# Minibinder mutations against a PTS EIIB type-2 domain

The target was a PTS EIIB type-2 domain-containing protein from Mycoplasmatota.

Target sequence: MKIKCVCGSGLGSSLLLELNVKSVLEKLKINYDSVEHTNISSFDSFDVDLVIIGADVAPSLDFDKSKMVILTNILSKEELEIKLKKTLKIS

Starting minibinder: SNPEDREEFWRMFGEFVAELLKRYPGDVEIVRKALRSVRRDVEKSPKWREFLDEMDDYSEEVLRAAESQ

Computed backbone of the complex, before any changes:
């Protein structure tokens, strides 16, 4: 499973999001091939299974919405875990 | 303040700074921009905004160390 993290403007915010995504996936014991951060202008949808993205920039991304996790608070591991479980169909 | 929130914040921020410096060694401008971006996110967080002053003090130390190289 190849995951891309997208935040609107900041390398720091994107890197922090990447670290949080890895932490939550490992807590949930979900295997992944990669978690990488990118900006919208460099985003390439080829071979991307899941996108984690901030609500402020999500409308600007052309990607399958059923494969998007949209966060209102990118710092919240709790929001991330809840929404990630919903998208991946995990109880 | 809640001790669990304080521990969670510093674990998160400490790991972020460590990874930032690992990926961008000596890149003071990149480090500065990254710290500013996360500061904005922390400022918006009701849970963590109380740690802004301590975060700013630590960020200043990180930047001064990077600039001295």
């Amino acid at each position: 499973m190849k995951i891309k993290c997208v935040c609107g403007s900041g390398l720091g915010s994107s890197l922090l999001l990447e670290l949080n995504v890895k932490s939550v996936l490992e807590k949930l014991k979900i295997n992944y091939d990669s978690v990488e951060h990118t900006n919208i202008s460099s985003f390439d949808s080829f071979d991307v299974d899941l996108v984690i993205i901030g609500a402020d920039v999500a409308p600007s991304l052309d990607f399958d919405k059923s494969k998007m996790v949209i966060l209102t608070n990118i710092l919240s591991k709790e929001e991330l875990e809840i929404k990630l479980k919903k998208t991946l169909k995990i109880s | 303040s809640n001790p669990e929130d304080r521990e969670e914040f510093w674990r998160m921020f400490g790991e972020f700074v460590a990874e930032l410096l690992k990926r961008y060694p000596g890149d003071v401008e990149i480090v500065r921009k990254a710290l500013r971006s996360v500061r904005r996110d922390v400022e918006k967080s009701p849970k963590w905004r109380e740690f802004l002053d301590e975060m700013d003090d630590y960020s200043e130390e990180v930047l001064r160390a990077a600039e001295s190289q």

All structures and binding outcomes here were computed rather than measured.

## The two helices facing the target

Round 1 made four mutations in the binder's second helix: alanine 34 to serine, serine 37 to aspartate, valine 38 to glutamine and valine 42 to tyrosine. The variant was predicted to be a severely compromised binder, so the starting design remained the incumbent, the best so far. Originally, Ser37 lay against target Gly10 and hydrogen-bonded to target Ser13, while Val38 covered target Gly12 and Leu16. Ala34 and Val42 only grazed target Gly12 and Leu75, respectively. The variant could not be placed reliably on the target. Four larger, more polar side chains may have crowded a close-fitting surface, but none could be blamed individually.

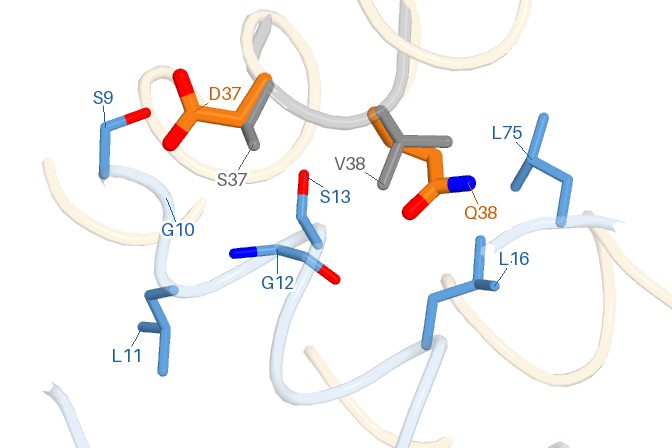
Serine 37 to aspartate and valine 38 to glutamine, overlaid on the earlier pose, with old side chains gray, new ones orange, and target residues, including Gly10, Gly12, Ser13 and Leu16, blue. Each close-up shows one of several predicted models, with close polar atoms joined by dashes; a bond that most other predictions lack is treated as absent in the text.

Round 2 changed arginine 23 to tyrosine in the binder's first helix. Following this mutation, the complex was predicted to be far less stable, and the incumbent stayed. Arg23 had rested against target Leu15 and formed a salt bridge with target Glu18, despite the nearby positive charge of target Lys22. No dependable binding arrangement emerged with tyrosine. A rigid, neutral ring cannot supply that salt bridge, which plausibly accounted for part of the loss.

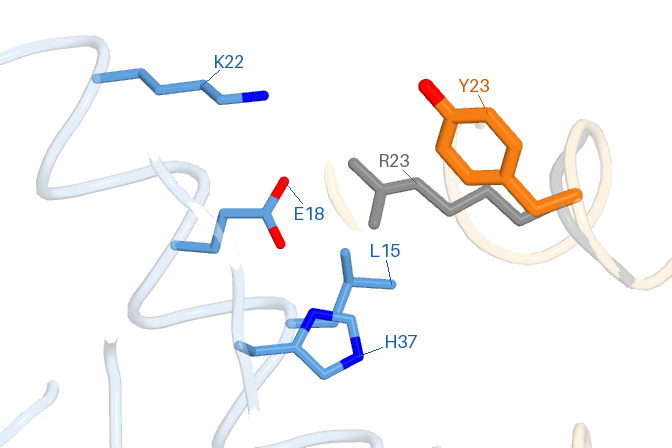
Arginine 23 to tyrosine, overlaid on the earlier pose beside target Leu15, Glu18, Lys22 and His37.

## The loop beside target Leu75

Round 3 changed tryptophan 48 to phenylalanine in the loop after the binder's second helix. This form was predicted to grip the target more tightly and became the incumbent. Both rings packed against target Leu75. Elsewhere, binder Lys47 gained a salt bridge with target Glu78, while binder Glu8 came close to that same negative charge. The smaller ring may have let the loop settle more favorably while preserving its hydrophobic contact.

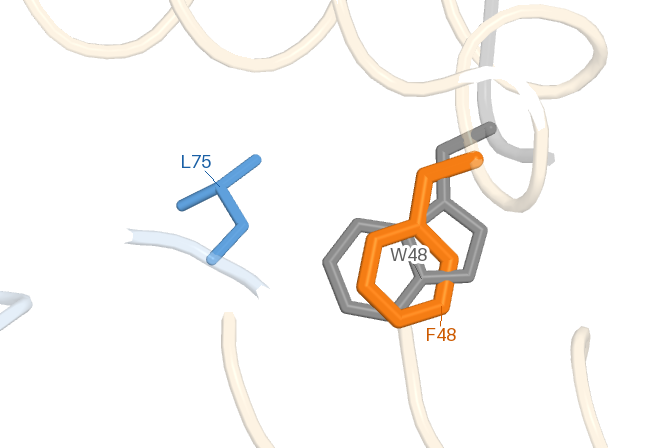
Tryptophan 48 to phenylalanine beside target Leu75.

## Around target Gly12, Leu15 and Leu16

Round 4 combined methionine 12 to valine, phenylalanine 16 to tyrosine, tyrosine 24 to asparagine and alanine 34 to tyrosine. In the predictions this variant behaved as a much poorer binder, and it was dropped. On the incumbent's first helix, Met12 touched target Leu16 and Leu75, and Phe16 covered target Gly12, Leu15 and Leu16. Tyr24, in the following loop, met target Leu11, and Ala34 skimmed target Gly12. With no trustworthy model of the new complex, I could only infer that shorter side chains gave up leucine contacts while the new tyrosines added bulk and polarity near target Gly12.

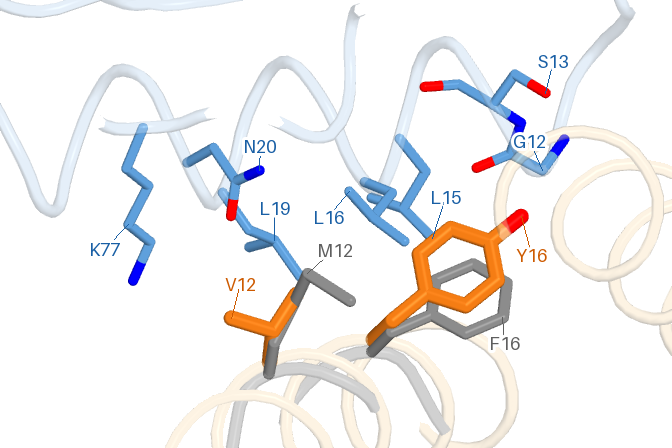
Phenylalanine 16 to tyrosine and methionine 12 to valine, overlaid on the earlier pose near target Gly12, Leu15, Leu16 and Leu19.

Round 5 brought together phenylalanine 16 to tyrosine, arginine 23 to lysine, alanine 34 to valine and phenylalanine 48 to valine. The resulting complex was computed to be far less stable, leaving the incumbent in place. Its geometry was uncertain, so the old contacts offered the only clues. Tyrosine brought a hydroxyl to the nonpolar patch under binder Phe16, and lysine kept the charge but shortened the reach toward target Glu18. The valines added bulk near target Gly12 and removed the ring from target Leu75. Any of these could have contributed.

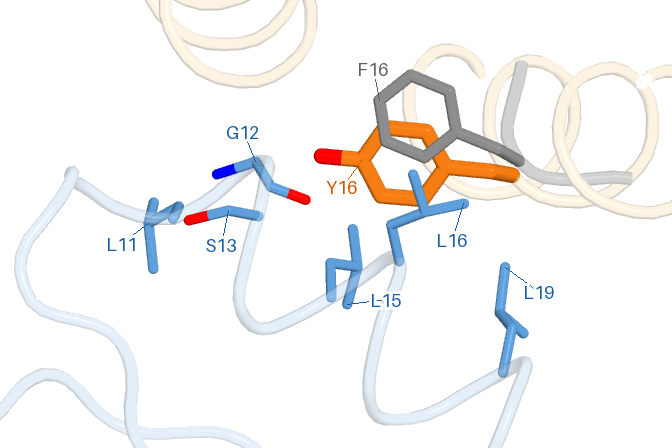
Phenylalanine 16 to tyrosine among target Leu11, Gly12, Leu15 and Leu16.

Round 6 changed phenylalanine 16 to valine, valine 38 to tyrosine and arginine 40 to lysine. This form was expected to hold the target far less tightly and was discarded. Binder Val16 still reached target Leu16 but lost the ring's contacts with Gly12 and Leu15. Binder Tyr38 touched target Gly12 and Leu16, as valine had, whereas Lys40 lost the arginine's hydrogen bond to the backbone of target Ser9. Binder Ala34 gained contact with target Leu11, and Met12 came away from target Leu75. Poorer coverage of the hydrophobic patch was a reasonable explanation, although the three mutations were not separated.

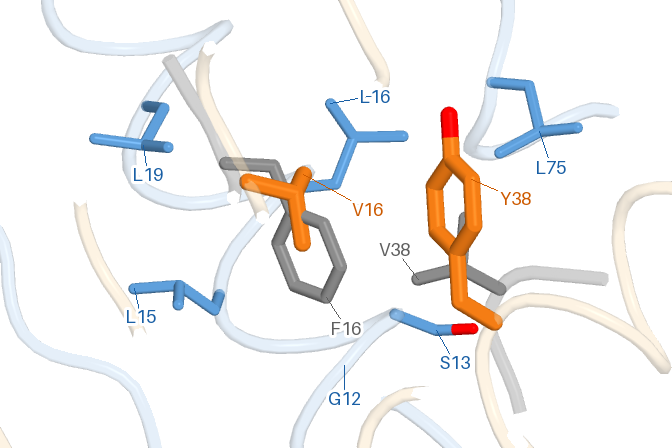
Phenylalanine 16 to valine and valine 38 to tyrosine near target Gly12, Leu15, Leu16 and Leu75.

## The charged rim and the third helix

Round 7 combined glutamate 8 to asparagine, arginine 23 to glutamine and valine 42 to lysine. The variant was modelled as a badly compromised binder and was not kept. Neutralizing binder Glu8 might have eased repulsion from target Glu78. However, glutamine could not replace the salt bridge to target Glu18, and lysine put a charge where the incumbent's Val42 packed against target Leu75. These remained inferences, since no convincing bound structure was found.

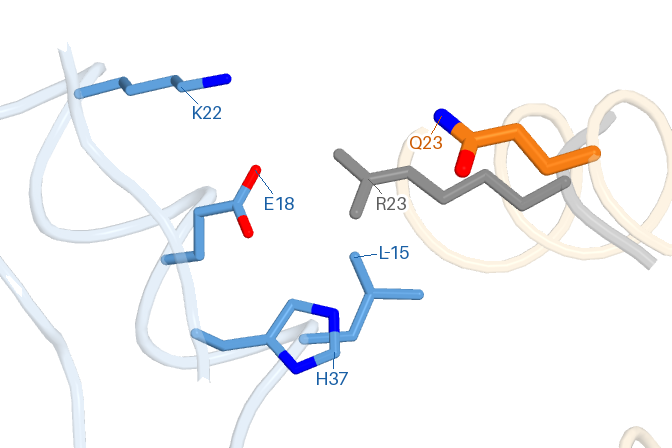
Arginine 23 to glutamine, overlaid on the earlier pose beside target Leu15, Glu18 and Lys22.

Round 8 changed aspartate 57 to alanine in the binder's third helix. Afterward, the complex was predicted to be about equally stable, and the incumbent kept its aspartate. Neither side chain made lasting contact with the target. Target Glu78 lost both its salt bridge to binder Lys47 and its proximity to binder Glu8, so losing an attraction and a repulsion together may have evened out.

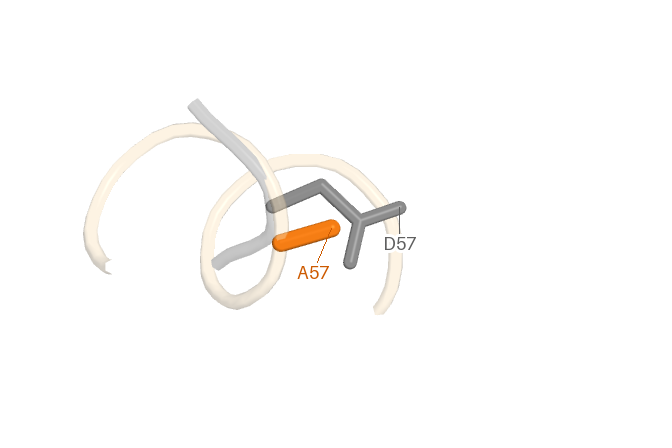
Aspartate 57 to alanine, with no target residue close enough to draw.

## The target's Ser9 loop and adjoining helix

Round 9 changed serine 37 to asparagine in the binder's second helix. This form was predicted to grip about as tightly as the incumbent and was not adopted. In the incumbent, Ser37 hydrogen-bonded to the backbone of target Ser9 and to both the backbone and side chain of target Ser13. Asparagine kept the Ser9 bond and leaned against that residue, but gave up Ser13. The position apparently accepted more than one polar arrangement.

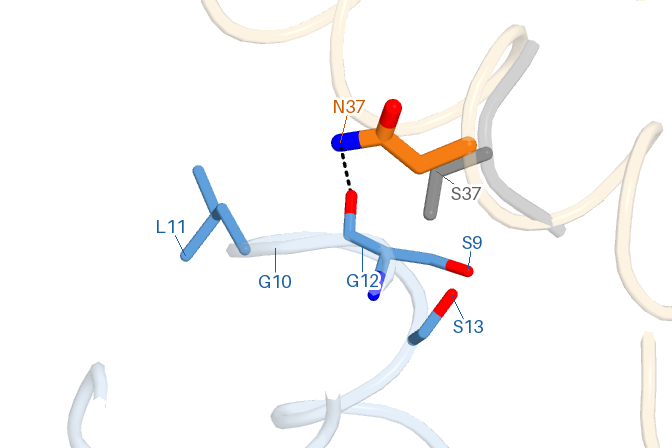
Serine 37 to asparagine beside target Ser9 through Ser13.

Round 10 combined serine 37 to aspartate, glutamate 43 to alanine and glutamate 50 to glutamine. The variant behaved as an improved binder in the predictions, and all three mutations entered the incumbent. Binder Asp37 traded the serine's bonds for packing against target Gly10 and Gly12 and hydrogen bonds to the backbone of target Leu11 and Gly12. Those last two residues begin a helix, where exposed backbone NH groups typically suit a carboxylate.

Binder positions 43, in the second helix, and 50, in the loop, had no stable target contact before or after. That made Asp37 the tempting explanation, but removing two negative charges could also have mattered. The same aspartate had appeared in round 1, suggesting that its surroundings had been the problem there.

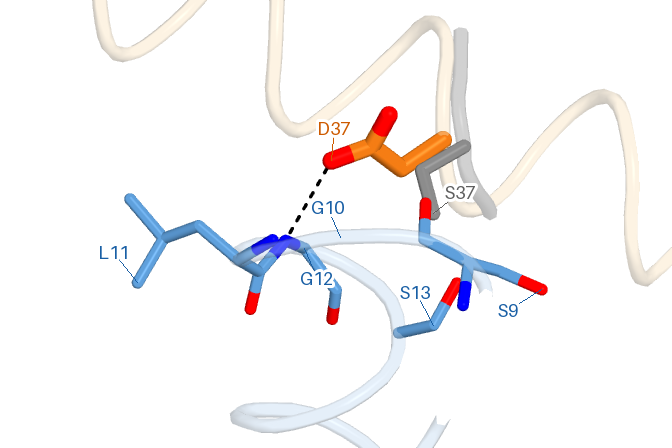
Serine 37 to aspartate beside target Ser9, Gly10, Leu11, Gly12 and Ser13.

Round 11 changed glutamate 15 to asparagine, leucine 20 to tyrosine and arginine 23 to glutamate, all in the binder's first helix. Predicted stability of the complex fell sharply, and the incumbent stood. Glu15 had only brushed target Leu19, but Leu20 and Arg23 had both pressed against target Leu15. The variant's placement was unresolved. Glutamate at position 23 would be expected to repel target Glu18, the former salt-bridge partner, and tyrosine may have fitted poorly against Leu15.

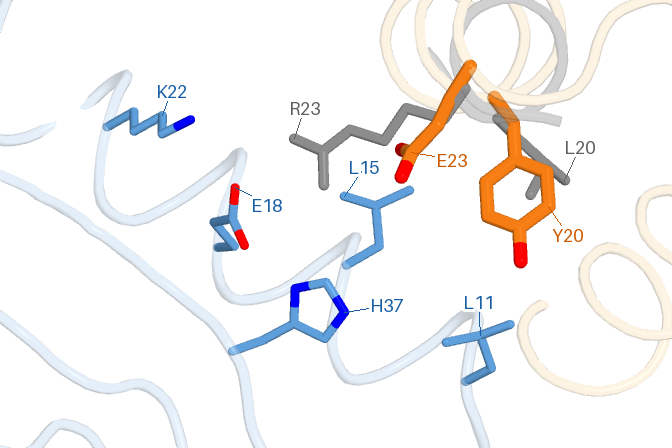
Arginine 23 to glutamate and leucine 20 to tyrosine near target Leu11, Leu15, Glu18 and Lys22.

Round 12 changed isoleucine 30 to leucine in the binder's second helix. The computed grip was essentially unchanged, so isoleucine stayed. Leucine packed against target Leu11, which isoleucine had scarcely reached, but this extra hydrophobic contact brought no evident benefit.

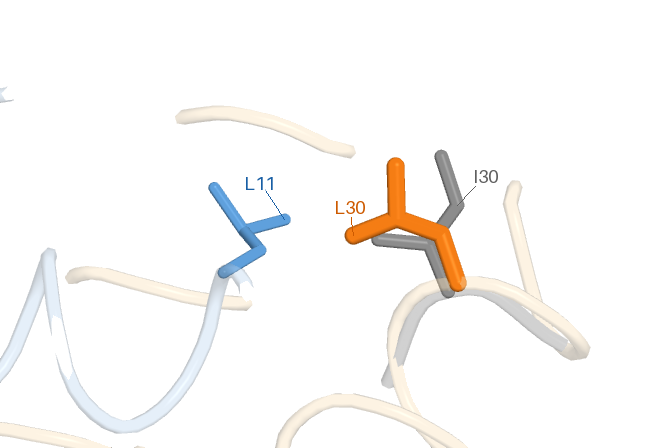
Isoleucine 30 to leucine beside target Leu11.

## The edge at target Asn73 and the binder's outer surface

Round 13 combined lysine 33 to glutamine, serine 45 to aspartate, alanine 66 to valine and serine 68 to alanine. This variant was predicted to be a better binder and became the incumbent. In the binder's loop, Ser45 had made only glancing contact with target Asn73 and Leu75. Aspartate hydrogen-bonded to Asn73 and packed against Leu75, plausibly because it reaches farther and readily accepts a bond from an amide. Position 33 in the second helix and positions 66 and 68 in the third had no persistent target contacts in either design. The contacts therefore pointed toward Asp45, though it was never tested alone.

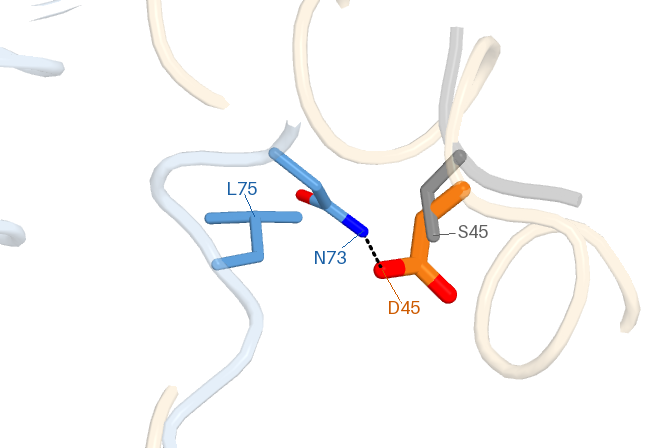
Serine 45 to aspartate beside target Asn73 and Leu75.

Round 14 changed glutamate 7 to arginine, arginine 11 to glutamate and arginine 49 to alanine. With these mutations the modelled complex was about as stable as before, and none was retained. Binder positions 7 and 11 in the first helix and 49 in the loop did not steadily engage the target with either side chain, which probably explained the tolerance.

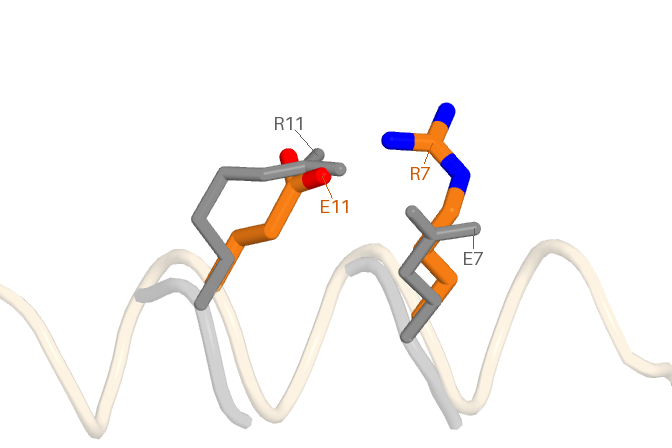
Glutamate 7 to arginine and arginine 11 to glutamate, with no target residue near enough to show.

Round 15 combined glutamate 7 to arginine, arginine 36 to glutamate and tyrosine 58 to phenylalanine, one in each binder helix. This form was expected to hold the target about as firmly, so the incumbent remained. None of these positions had a consistent target partner before or after, and even two charge reversals made little net difference.

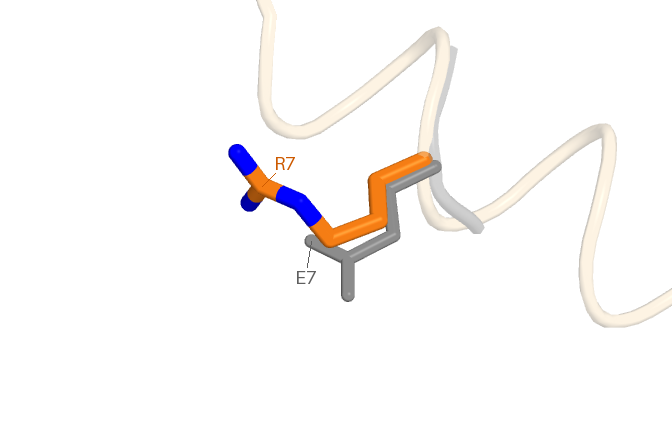
Glutamate 7 to arginine, with no target residue within drawing range.

Round 16 changed arginine 11 to glutamate alone. The variant was predicted to be roughly equivalent to the incumbent and was not carried forward. Neither residue held a target contact. Binder Glu8 no longer sat close to target Glu78, so that like-charge pairing seemed to cost little.

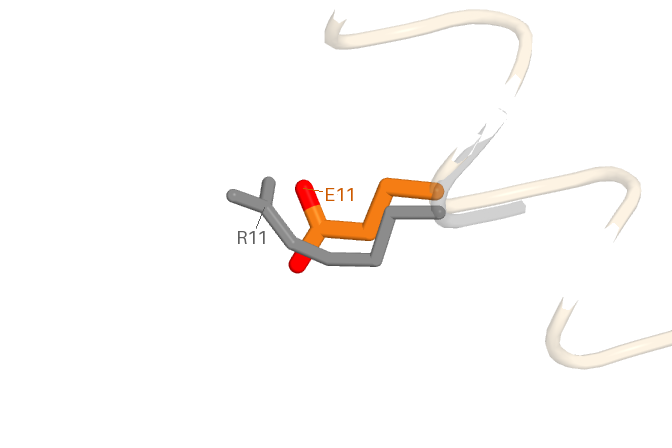
Arginine 11 to glutamate, with no target residue close enough to appear.

## The interface as a whole

The best design came from round 13 and was predicted to bind far better than the start. It carried Phe48 from round 3; Asp37, Ala43 and Gln50 from round 10; and Gln33, Asp45, Val66 and Ala68 from round 13.

Final minibinder: SNPEDREEFWRMFGEFVAELLKRYPGDVEIVRQALRDVRRDVAKDPKFRQFLDEMDDYSEEVLRAVEAQ

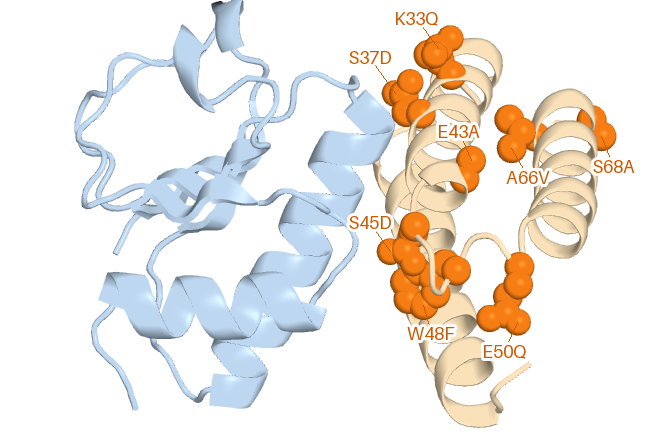
The final complex, with the target pale blue, the binder pale orange and side chains that differ from the start shown as orange spheres.

The predictions favored hydrophobic coverage of two target patches. Binder Met12, Phe16, Leu20, Tyr24 and Val38, helped by the nonpolar stem of Glu19, covered the target helix from Leu11 to Leu19. Binder Val42 and Phe48 covered target Leu75, with phenylalanine preferred over tryptophan.

Around these patches, the favored design supplied polar partners. Binder Asp37 met the backbone at the start of the target helix, Asp41 bonded to target Ser13 while touching Ile74 and Leu75, and Asp45 bonded to target Asn73. Binder Arg23 and Lys47 paired with target Glu18 and Glu78, respectively.

The predictions argued against replacing binder Arg23 or Phe16: every variant that did so fared far worse, although only Arg23 was tested singly. Combinations that enlarged binder Ala34, Val38 or Val42 also did badly, making compact nonpolar residues the safer choice there. Mutations confined to positions away from the interface left predicted binding about the same.